Target, the Chloroflexota UPF0102 protein DDW79_02590: MGTKKQELGRWGEQVASDYLSQKGYEIIGRNIQTPHGEIDILASLEQTLIFIEVKTRTNTLYGDPENSITSRKLIHMEESAGYYIQNTEYTGTWQCDVIAILKLATKPHEIVHFENVIS

Starting nanobody (VHH), numbered sequentially along the chain: QVQLVESGGGSVQAGGSLRLSCAASGSTFRLILMGWYRQAPGKQRELVAAIDVVGTPKYADFVKGRFTISRDNAKNTVYLQMNSLKPEDTAVYYCKAIDGNSGGSVVPELYWGQGTQVTVSS

In silico complex, binder last:
């Protein structure tokens, strides 16, 4: 899964970052490491801190990116967010989101933004 | 690597005002927390005020109502407006910041400034 998969992930994260910025989000950080996993994008909107997981794929023949959002994945997202909050002394409102991107060879990519997936 | 530069300290008579500034450089992303601590001779360093990236302030009980913290996210700069200063406010004031993007570190990076002296004479 060498450099092509890494390139797809970087592309997807940049697409997600641009999408968020266009929607008025402020990008706080990217690729933040925690003991529970990586936070792909950290952003803020209207006094809320938003932890974002980016899922990118290139194939329309198999499952929907939404189908990879499991209970285990949600737990890991929440644990990563909790760790970050505890270690940065942030006490405000926060949520976890997922941005799913389907990259198509000859069509515009598709973006689906799932807000507040852990409430 | 984040570098914090404080300014605005100095001497003032009791009842006067000072405005402290702390500019952060070296970060490509916004700082998740910025704030001010102080240390008077013979005392431990204590929180004065902090403000998070979304603009929510927090104040120590002893300064509430006299000091106002604010930040300019575009400049990564935090300000402390200090009004109605008392001789008891005499201390070295330190800027604190926490970087919102560690770039691969599992621990967010904490930074302190050099400190700026505030002296309030009676």
């Amino acid at each position: 899964m060498g450099t092509k998969k890494q390139e797809l992930g970087r592309w997807g994260e940049q697409v997600a970052s641009d999408y968020l910025s266009q929607k008025g989000y402020e990008i706080i950080g990217r690729n933040i490491q925690t003991p529970h996993g990586e936070i792909d994008i950290l952003a803020s909107l209207e006094q809320t801190l938003i932890f974002i997981e980016v899922k990118t794929r290139t194939n329309t023949l198999y499952g929907d990116p939404e189908n990879s959002i499991t209970s285990r994945k949600l737990i890991h997202m929440e644990e990563s967010a909790g760790y970050y909050i505890q270690n940065t002394e942030y006490t405000g409102t926060w949520q976890c989101d997922v941005i799913a991107i389907l990259k198509l060879a000859t069509k515009p990519h598709e973006i689906v933004h799932f807000e507040n997936v852990i409430s | 690597q984040v570098q914090l530069v404080e300014s605005g300290g100095g001497s003032v008579q009791a009842g006067g005002s000072l405005r402290l500034s702390c500019a952060a450089s070296g970060s490509t992303f916004r700082l998740i927390l910025m704030g001010w601590y102080r240390q008077a001779p013979g005392k431990q360093r204590e929180l004065v005020a902090a403000i998070d990236v979304v603009g929510t302030p927090k104040y120590a009980d002893f300064v509430k109502g006299r000091f106002t913290i604010s930040r300019d996210n575009a400049k990564n700069t935090v300000y402390l407006q200090m009004n109605s200063l008392k001789p008891e406010d005499t201390a070295v004031y330190y800027c604190k910041a926490i970087d919102g993007n560690s770039g691969g570190s599992v621990v967010p990076e904490l930074y302190w400034g050099q400190g700026t002296q505030v002296t309030v004479s009676s």

The site spanned target strand residues Glu26 to Thr34 and Leu49, a helix carrying Tyr83 to Thr88, and nearby loops. The binder's CDR1 lay against strands and helix, CDR2 met target Ile28, Gln47 and Tyr90, and CDR3 reached target Gln33 to Pro35, the helix and Glu89.

All structures and outcomes were computed, not measured. Each round altered the current lead, initially the starting nanobody, and substitutions were kept only when the variant replaced it.

## Round 1

The CDR3 pair p.Ser102Asp and p.Ser105His was far inferior by the score. Binder Ser102 had made no lasting contact, and Ser105 had only grazed target Gln33. The variant could not be placed reliably, a result those sparse contacts did not explain.

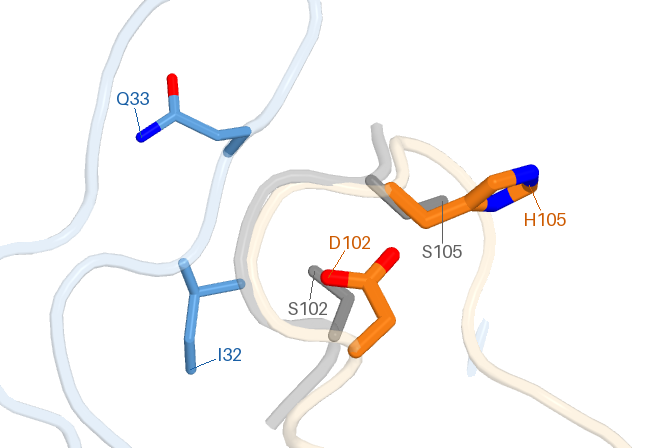
Binder p.Ser102Asp and p.Ser105His, with old side chains in gray, new ones in orange, and target Ile32 and Gln33 in blue. Here and below, any dashes link polar atoms that lie close in one sampled model; the text follows the consensus of the predictions, so the two can differ.

## Round 2

With p.Arg30Met in CDR1 and p.Asn101Asp in CDR3, the design scored as inferior. Binder Arg30 had formed a salt bridge with target Glu26, while Asn101 had skimmed target Gly29 to Ile32. The new pose was uncertain, but methionine cannot form that bridge, which may have contributed.

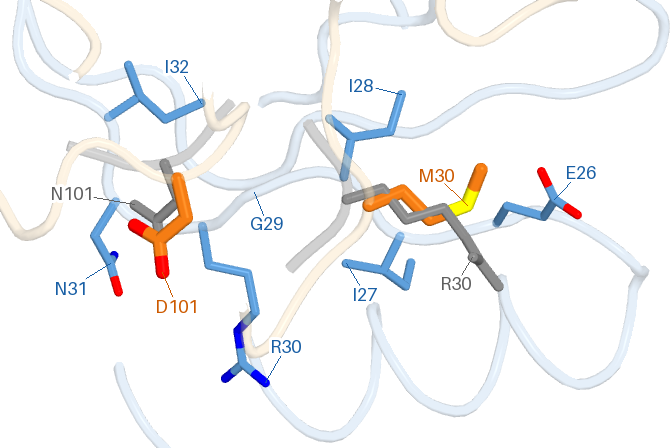
Binder p.Arg30Met and p.Asn101Asp beside target Glu26 to Ile32.

## Round 3

Combining p.Arg30Gly with p.Pro108Leu gave a far inferior score. In CDR3, Pro108 had rested against target Asn87 and Thr88. No dependable pose emerged. Besides removing a charge, the pair may have loosened both loops, since glycine is flexible and leucine lacks proline's ring.

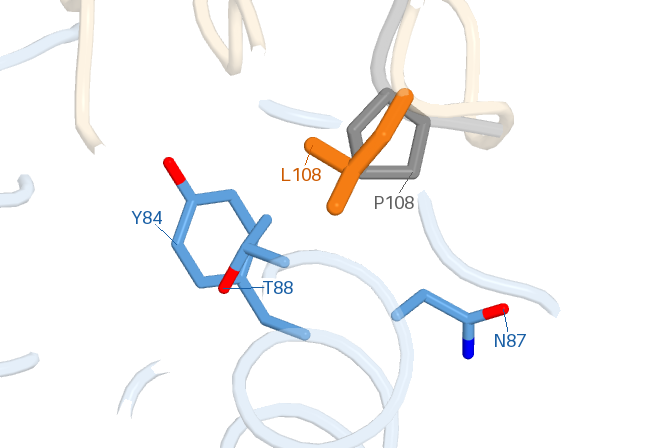
Binder p.Pro108Leu overlaid on the earlier pose, with target Tyr84, Asn87 and Thr88.

## Round 4

The substitutions p.Val53Leu and p.Pro108Val were far inferior by the score. In CDR2, Val53 had touched target Ile28, while binder Pro108 had met the helix. Both positions stayed hydrophobic, suggesting a problem of shape, but the variant's placement was too uncertain to tell.

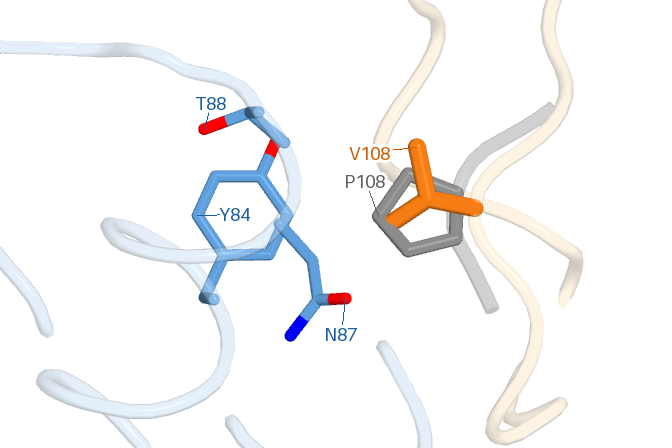
Binder p.Pro108Val overlaid on the earlier pose, near target Tyr84, Asn87 and Thr88.

## Round 5

The variant carrying p.Phe29Trp and p.Lys96Arg was far superior by the score and became the current lead. In CDR1, Trp29 kept phenylalanine's contacts with target Ile28, Gly29 and Arg30 and added Ile27. In CDR3, Arg96 preserved the salt bridge to target Glu89. The larger ring may have covered the strand better, and arginine pairs well with carboxylates, but their contributions could not be separated.

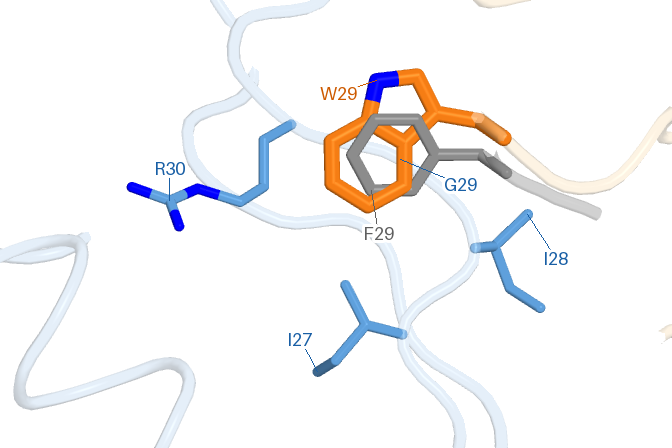
Binder p.Phe29Trp beside target Ile27 to Arg30.

## Round 6

Together, p.Leu33His and p.Pro108Phe scored as far inferior to the new lead. In CDR1, Leu33 had leaned on target Glu89, next to the helix residues touched by binder Pro108. Without a trustworthy pose, neither new ring could be singled out.

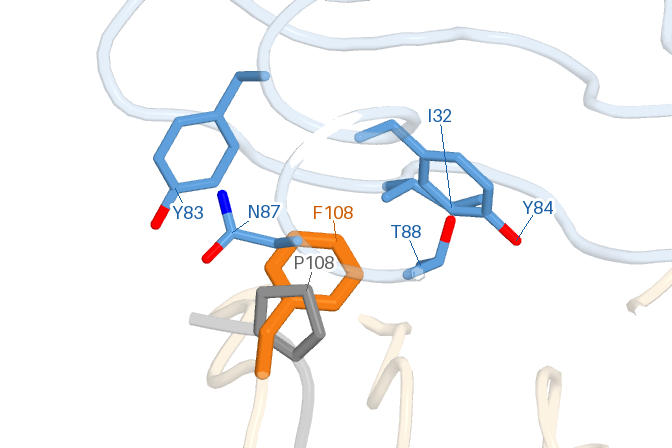
Binder p.Pro108Phe with target Tyr83, Tyr84, Asn87 and Thr88.

## Round 7

For p.Trp29Glu with p.Gly100Ala, the score was far inferior. Binder Trp29 had covered target Ile27 to Arg30, and Gly100 in CDR3 had brushed target Ile32, Tyr84 and Thr88. The variant found no clear placement. Glutamate probably suited that strand surface poorly, and alanine may have crowded the loop.

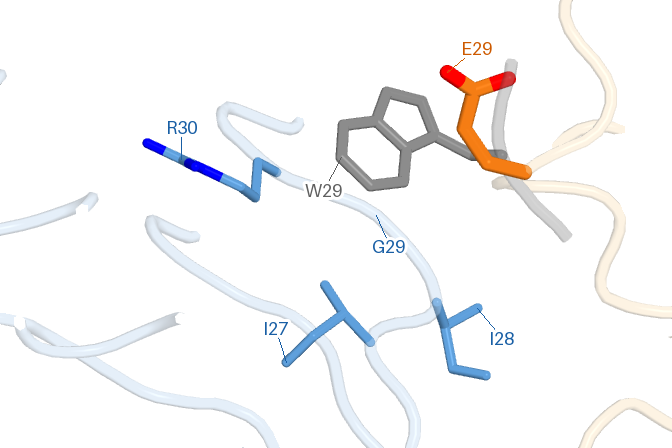
Binder p.Trp29Glu overlaid on the earlier pose, with target Ile27 to Arg30.

## Round 8

Pairing p.Ile32Pro with p.Pro108Phe proved superior by the score, and both were kept. Binder Phe108 retained target Asn87 and Thr88 and added Tyr83 and Tyr84, natural partners for an aromatic ring. In CDR1, Pro32 held target Tyr84 and Thr88 but gave up Leu49 and Tyr90, which binder Val53 took over.

Binder Val54 gained target Ser44 but lost its backbone hydrogen bond to Gln47. Binder Trp29 lost target Ile27, and binder Arg30 lost a backbone bond to target Ile28. Since Phe108 also appeared in round 6, the accompanying substitution evidently mattered.

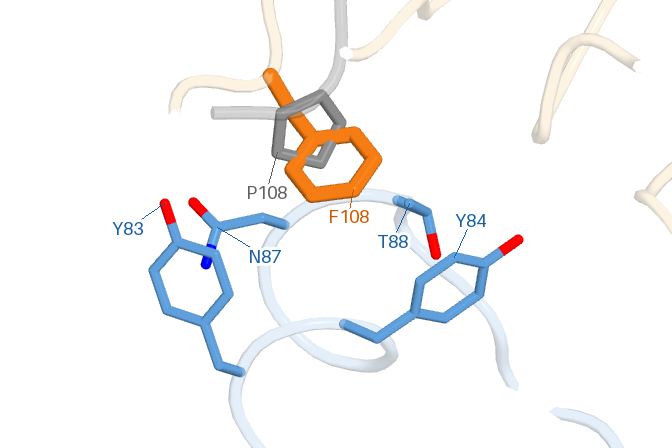
Binder p.Pro108Phe against target Tyr83, Tyr84, Asn87 and Thr88.

## Round 9

Introducing p.Arg30Leu and p.Val54His left the design far inferior by the score. In CDR2, Val54 had nestled among target Ser44, Gln47, Leu49 and Tyr90. No reliable pose remained. Histidine may have been too bulky or polar there, and leucine offered no charge for target Glu26.

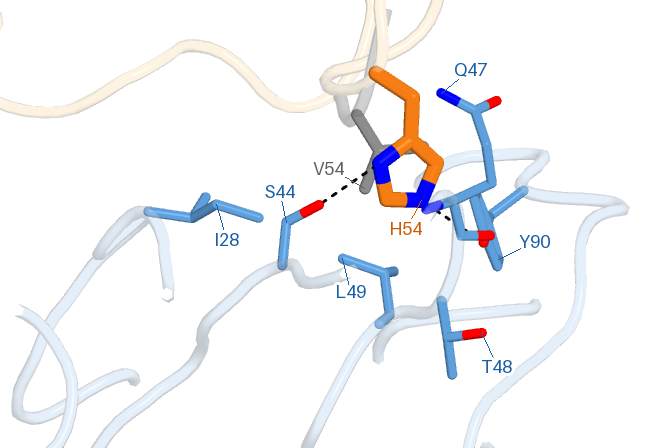
Binder p.Val54His among target Ser44, Gln47, Leu49 and Tyr90.

## Round 10

The pair p.Pro32Lys and p.Thr56Ser returned a far inferior score. Binder Pro32 had sat against target Tyr84 and Thr88, and Thr56 in CDR2 had hydrogen-bonded to target Gln47. The new arrangement was unresolved. Serine retains a hydroxyl, so a long, charged lysine in a largely hydrophobic spot seemed the likelier cause, though unproven.

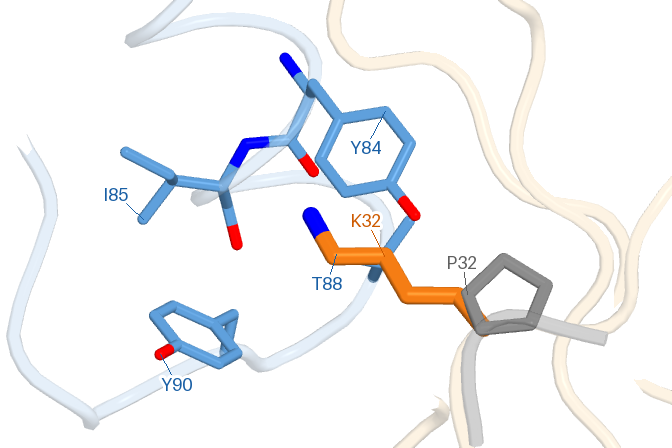
Binder p.Pro32Lys overlaid on the earlier pose, with target Tyr84, Thr88 and Tyr90.

## Round 11

With p.Arg96Trp and p.Gly104Lys, both in CDR3, the variant was far inferior by the score. Trp96 made no stable contact in place of the salt bridge to target Glu89, and binder Leu33 also lost that glutamate. Binder Lys104, like glycine, only grazed target Gln33. Binder Arg30 regained its backbone bond, but leaving Glu89 without a charged partner plausibly cost more.

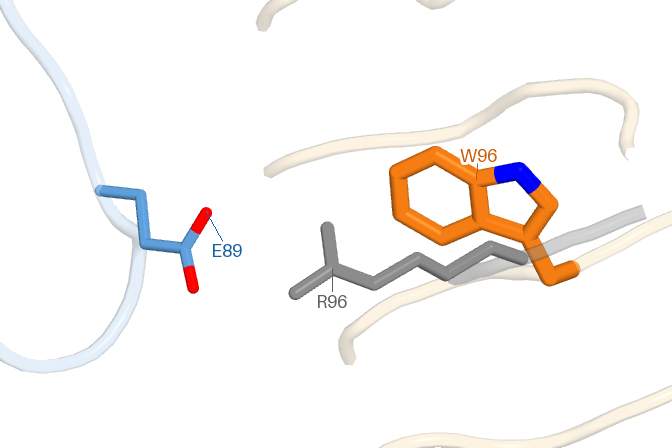
Binder p.Arg96Trp with target Glu89.

## Round 12

The combination of p.Arg30Ile and p.Val54Ile scored as far inferior. Binder Ile30 still touched target Glu26 and Ile28 and bonded to the latter's backbone, but the salt bridge was gone. Binder Ile54 lost target Ser44 and Leu49, and binder Thr56 lost its bond to target Gln47. The missing charge and a poorer CDR2 fit could both have contributed.

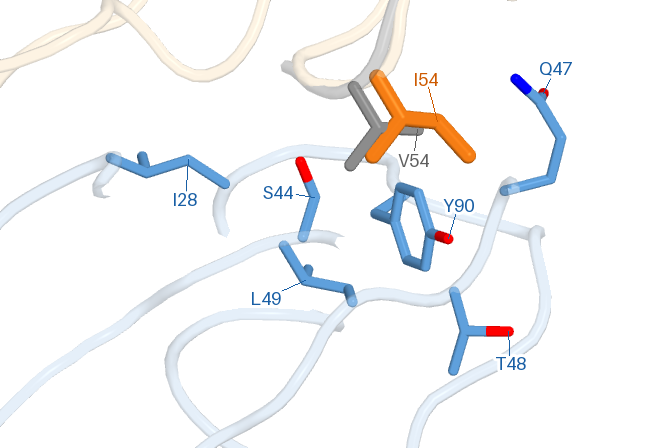
Binder p.Val54Ile among target Ser44, Gln47, Leu49 and Tyr90.

## Round 13

The substitutions p.Leu33Lys and p.Asn101Gly were superior by the score and entered the current lead. Binder Lys33 replaced leucine's packing with a hydrogen bond to the backbone of target Glu89. Binder Gly101 bonded backbone to backbone with target Gln33, where asparagine had held no lasting contact.

Binder Trp29 and Arg30 also gained hydrogen bonds to the target backbone, at Arg30 and Ile28 respectively. Glycine's flexibility may have let CDR3 approach the strand, while lysine supplied a donor that leucine's side chain lacked.

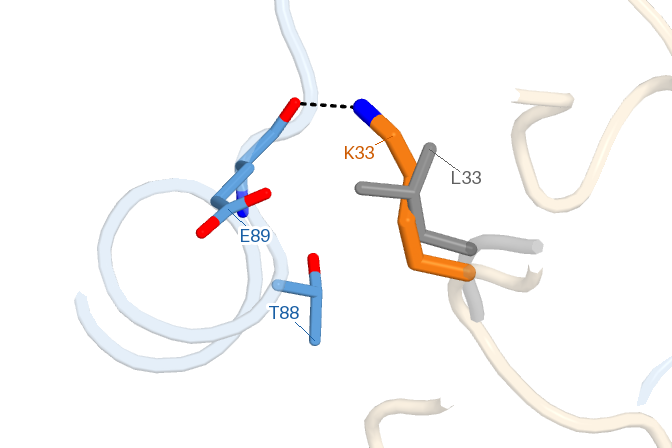
Binder p.Leu33Lys beside target Thr88 and Glu89.

## Round 14

Restoring two starting residues through p.Trp29Phe and p.Phe108Pro gave a far inferior score. Binder Phe29 merely brushed target Arg30, and binder Pro108 kept only Asn87 on the target helix. The backbone bonds to target Ile28 and Gln33 disappeared, although binder Lys33 gained a salt bridge to target Glu89. The larger rings had probably helped seat their loops.

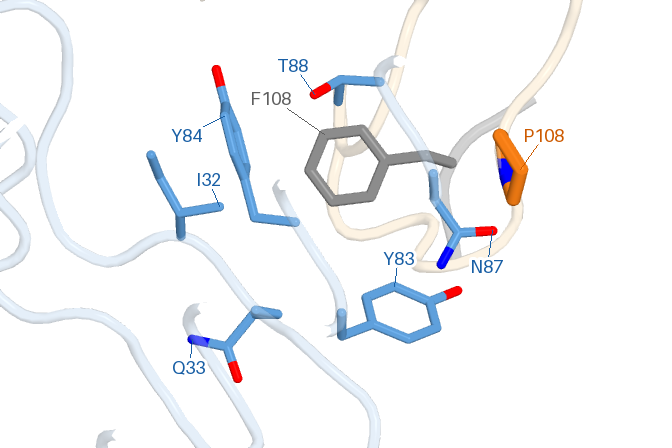
Binder p.Phe108Pro with target Tyr83, Tyr84, Asn87 and Thr88.

## Round 15

A variant with p.Arg30Asn and p.Asp52Glu was far inferior by the score. In CDR2, the longer Glu52 kept target Tyr90 and added hydrogen bonds to Thr91. However, binder Asn30 lost the salt bridge to target Glu26 and the backbone bond to Ile28, and binder Trp29 lost target Arg30. The new bonds apparently did not offset these losses along the strand.

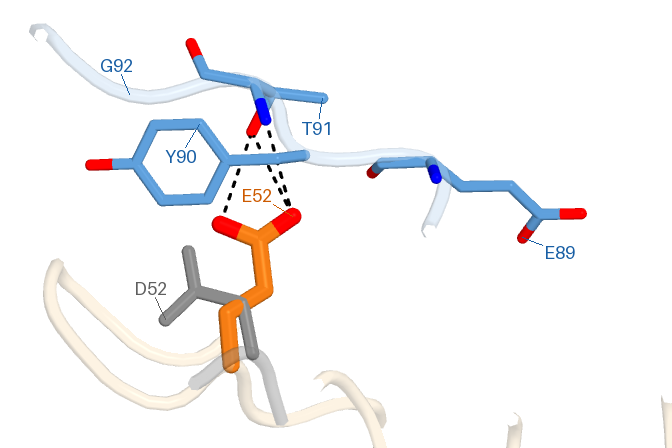
Binder p.Asp52Glu beside target Glu89 to Gly92.

## Round 16

Together, p.Val53Leu and p.Gly101Ser proved far inferior by the score. Binder Leu53 kept target Ile28 and Leu49 but traded Tyr90 for Tyr84. Binder Ser101 lost the backbone bond to target Gln33, and binder Trp29 lost target Gly29 and Arg30. Extra bulk at either position may have shifted the loops.

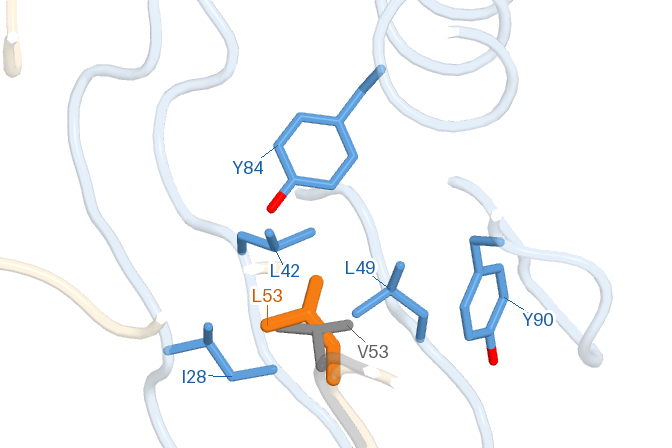
Binder p.Val53Leu among target Ile28, Leu49, Tyr84 and Tyr90.

## Final design

The best design came from round 13 and was far superior to the start by the score, with a confidently predicted interface. It carried p.Phe29Trp, p.Ile32Pro, p.Leu33Lys, p.Lys96Arg, p.Asn101Gly and p.Pro108Phe.

Final sequence: QVQLVESGGGSVQAGGSLRLSCAASGSTWRLPKMGWYRQAPGKQRELVAAIDVVGTPKYADFVKGRFTISRDNAKNTVYLQMNSLKPEDTAVYYCRAIDGGSGGSVVFELYWGQGTQVTVSS

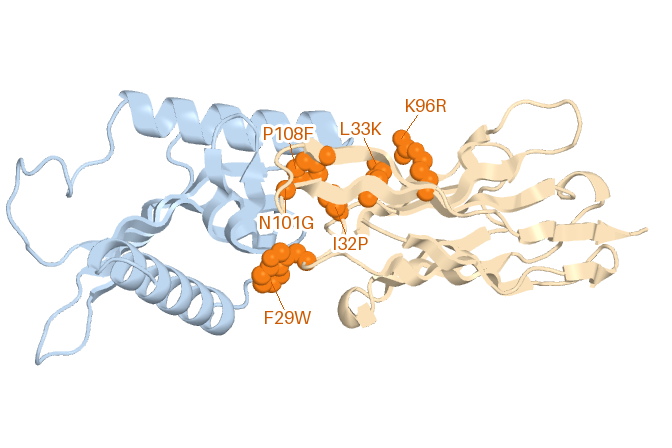
The final complex, with the target in pale blue, the binder in pale orange and side chains differing from the start as orange spheres.

Because substitutions came in pairs, preferences at single positions remained inferences. Along the target strands, the predictions favored a broad tryptophan ring at binder position 29, arginine at 30 for target Glu26, and glycine at 101 for backbone pairing with target Gln33. At the helix, they favored aromatic Phe108 together with compact Pro32 on the binder. Target Glu89 was best served by a positive charge at binder position 96 and a lysine donor at 33. In CDR2, small valines at 53 and 54 suited the patch around target Leu49 and Tyr90, supported by binder Asp52 and Thr56. Binder Ile98 and Val106 added packing but were never varied.

The predictions disfavored variants that removed either salt bridge, shrank the aromatic residues, enlarged the CDR2 valines or put lysine at binder position 32.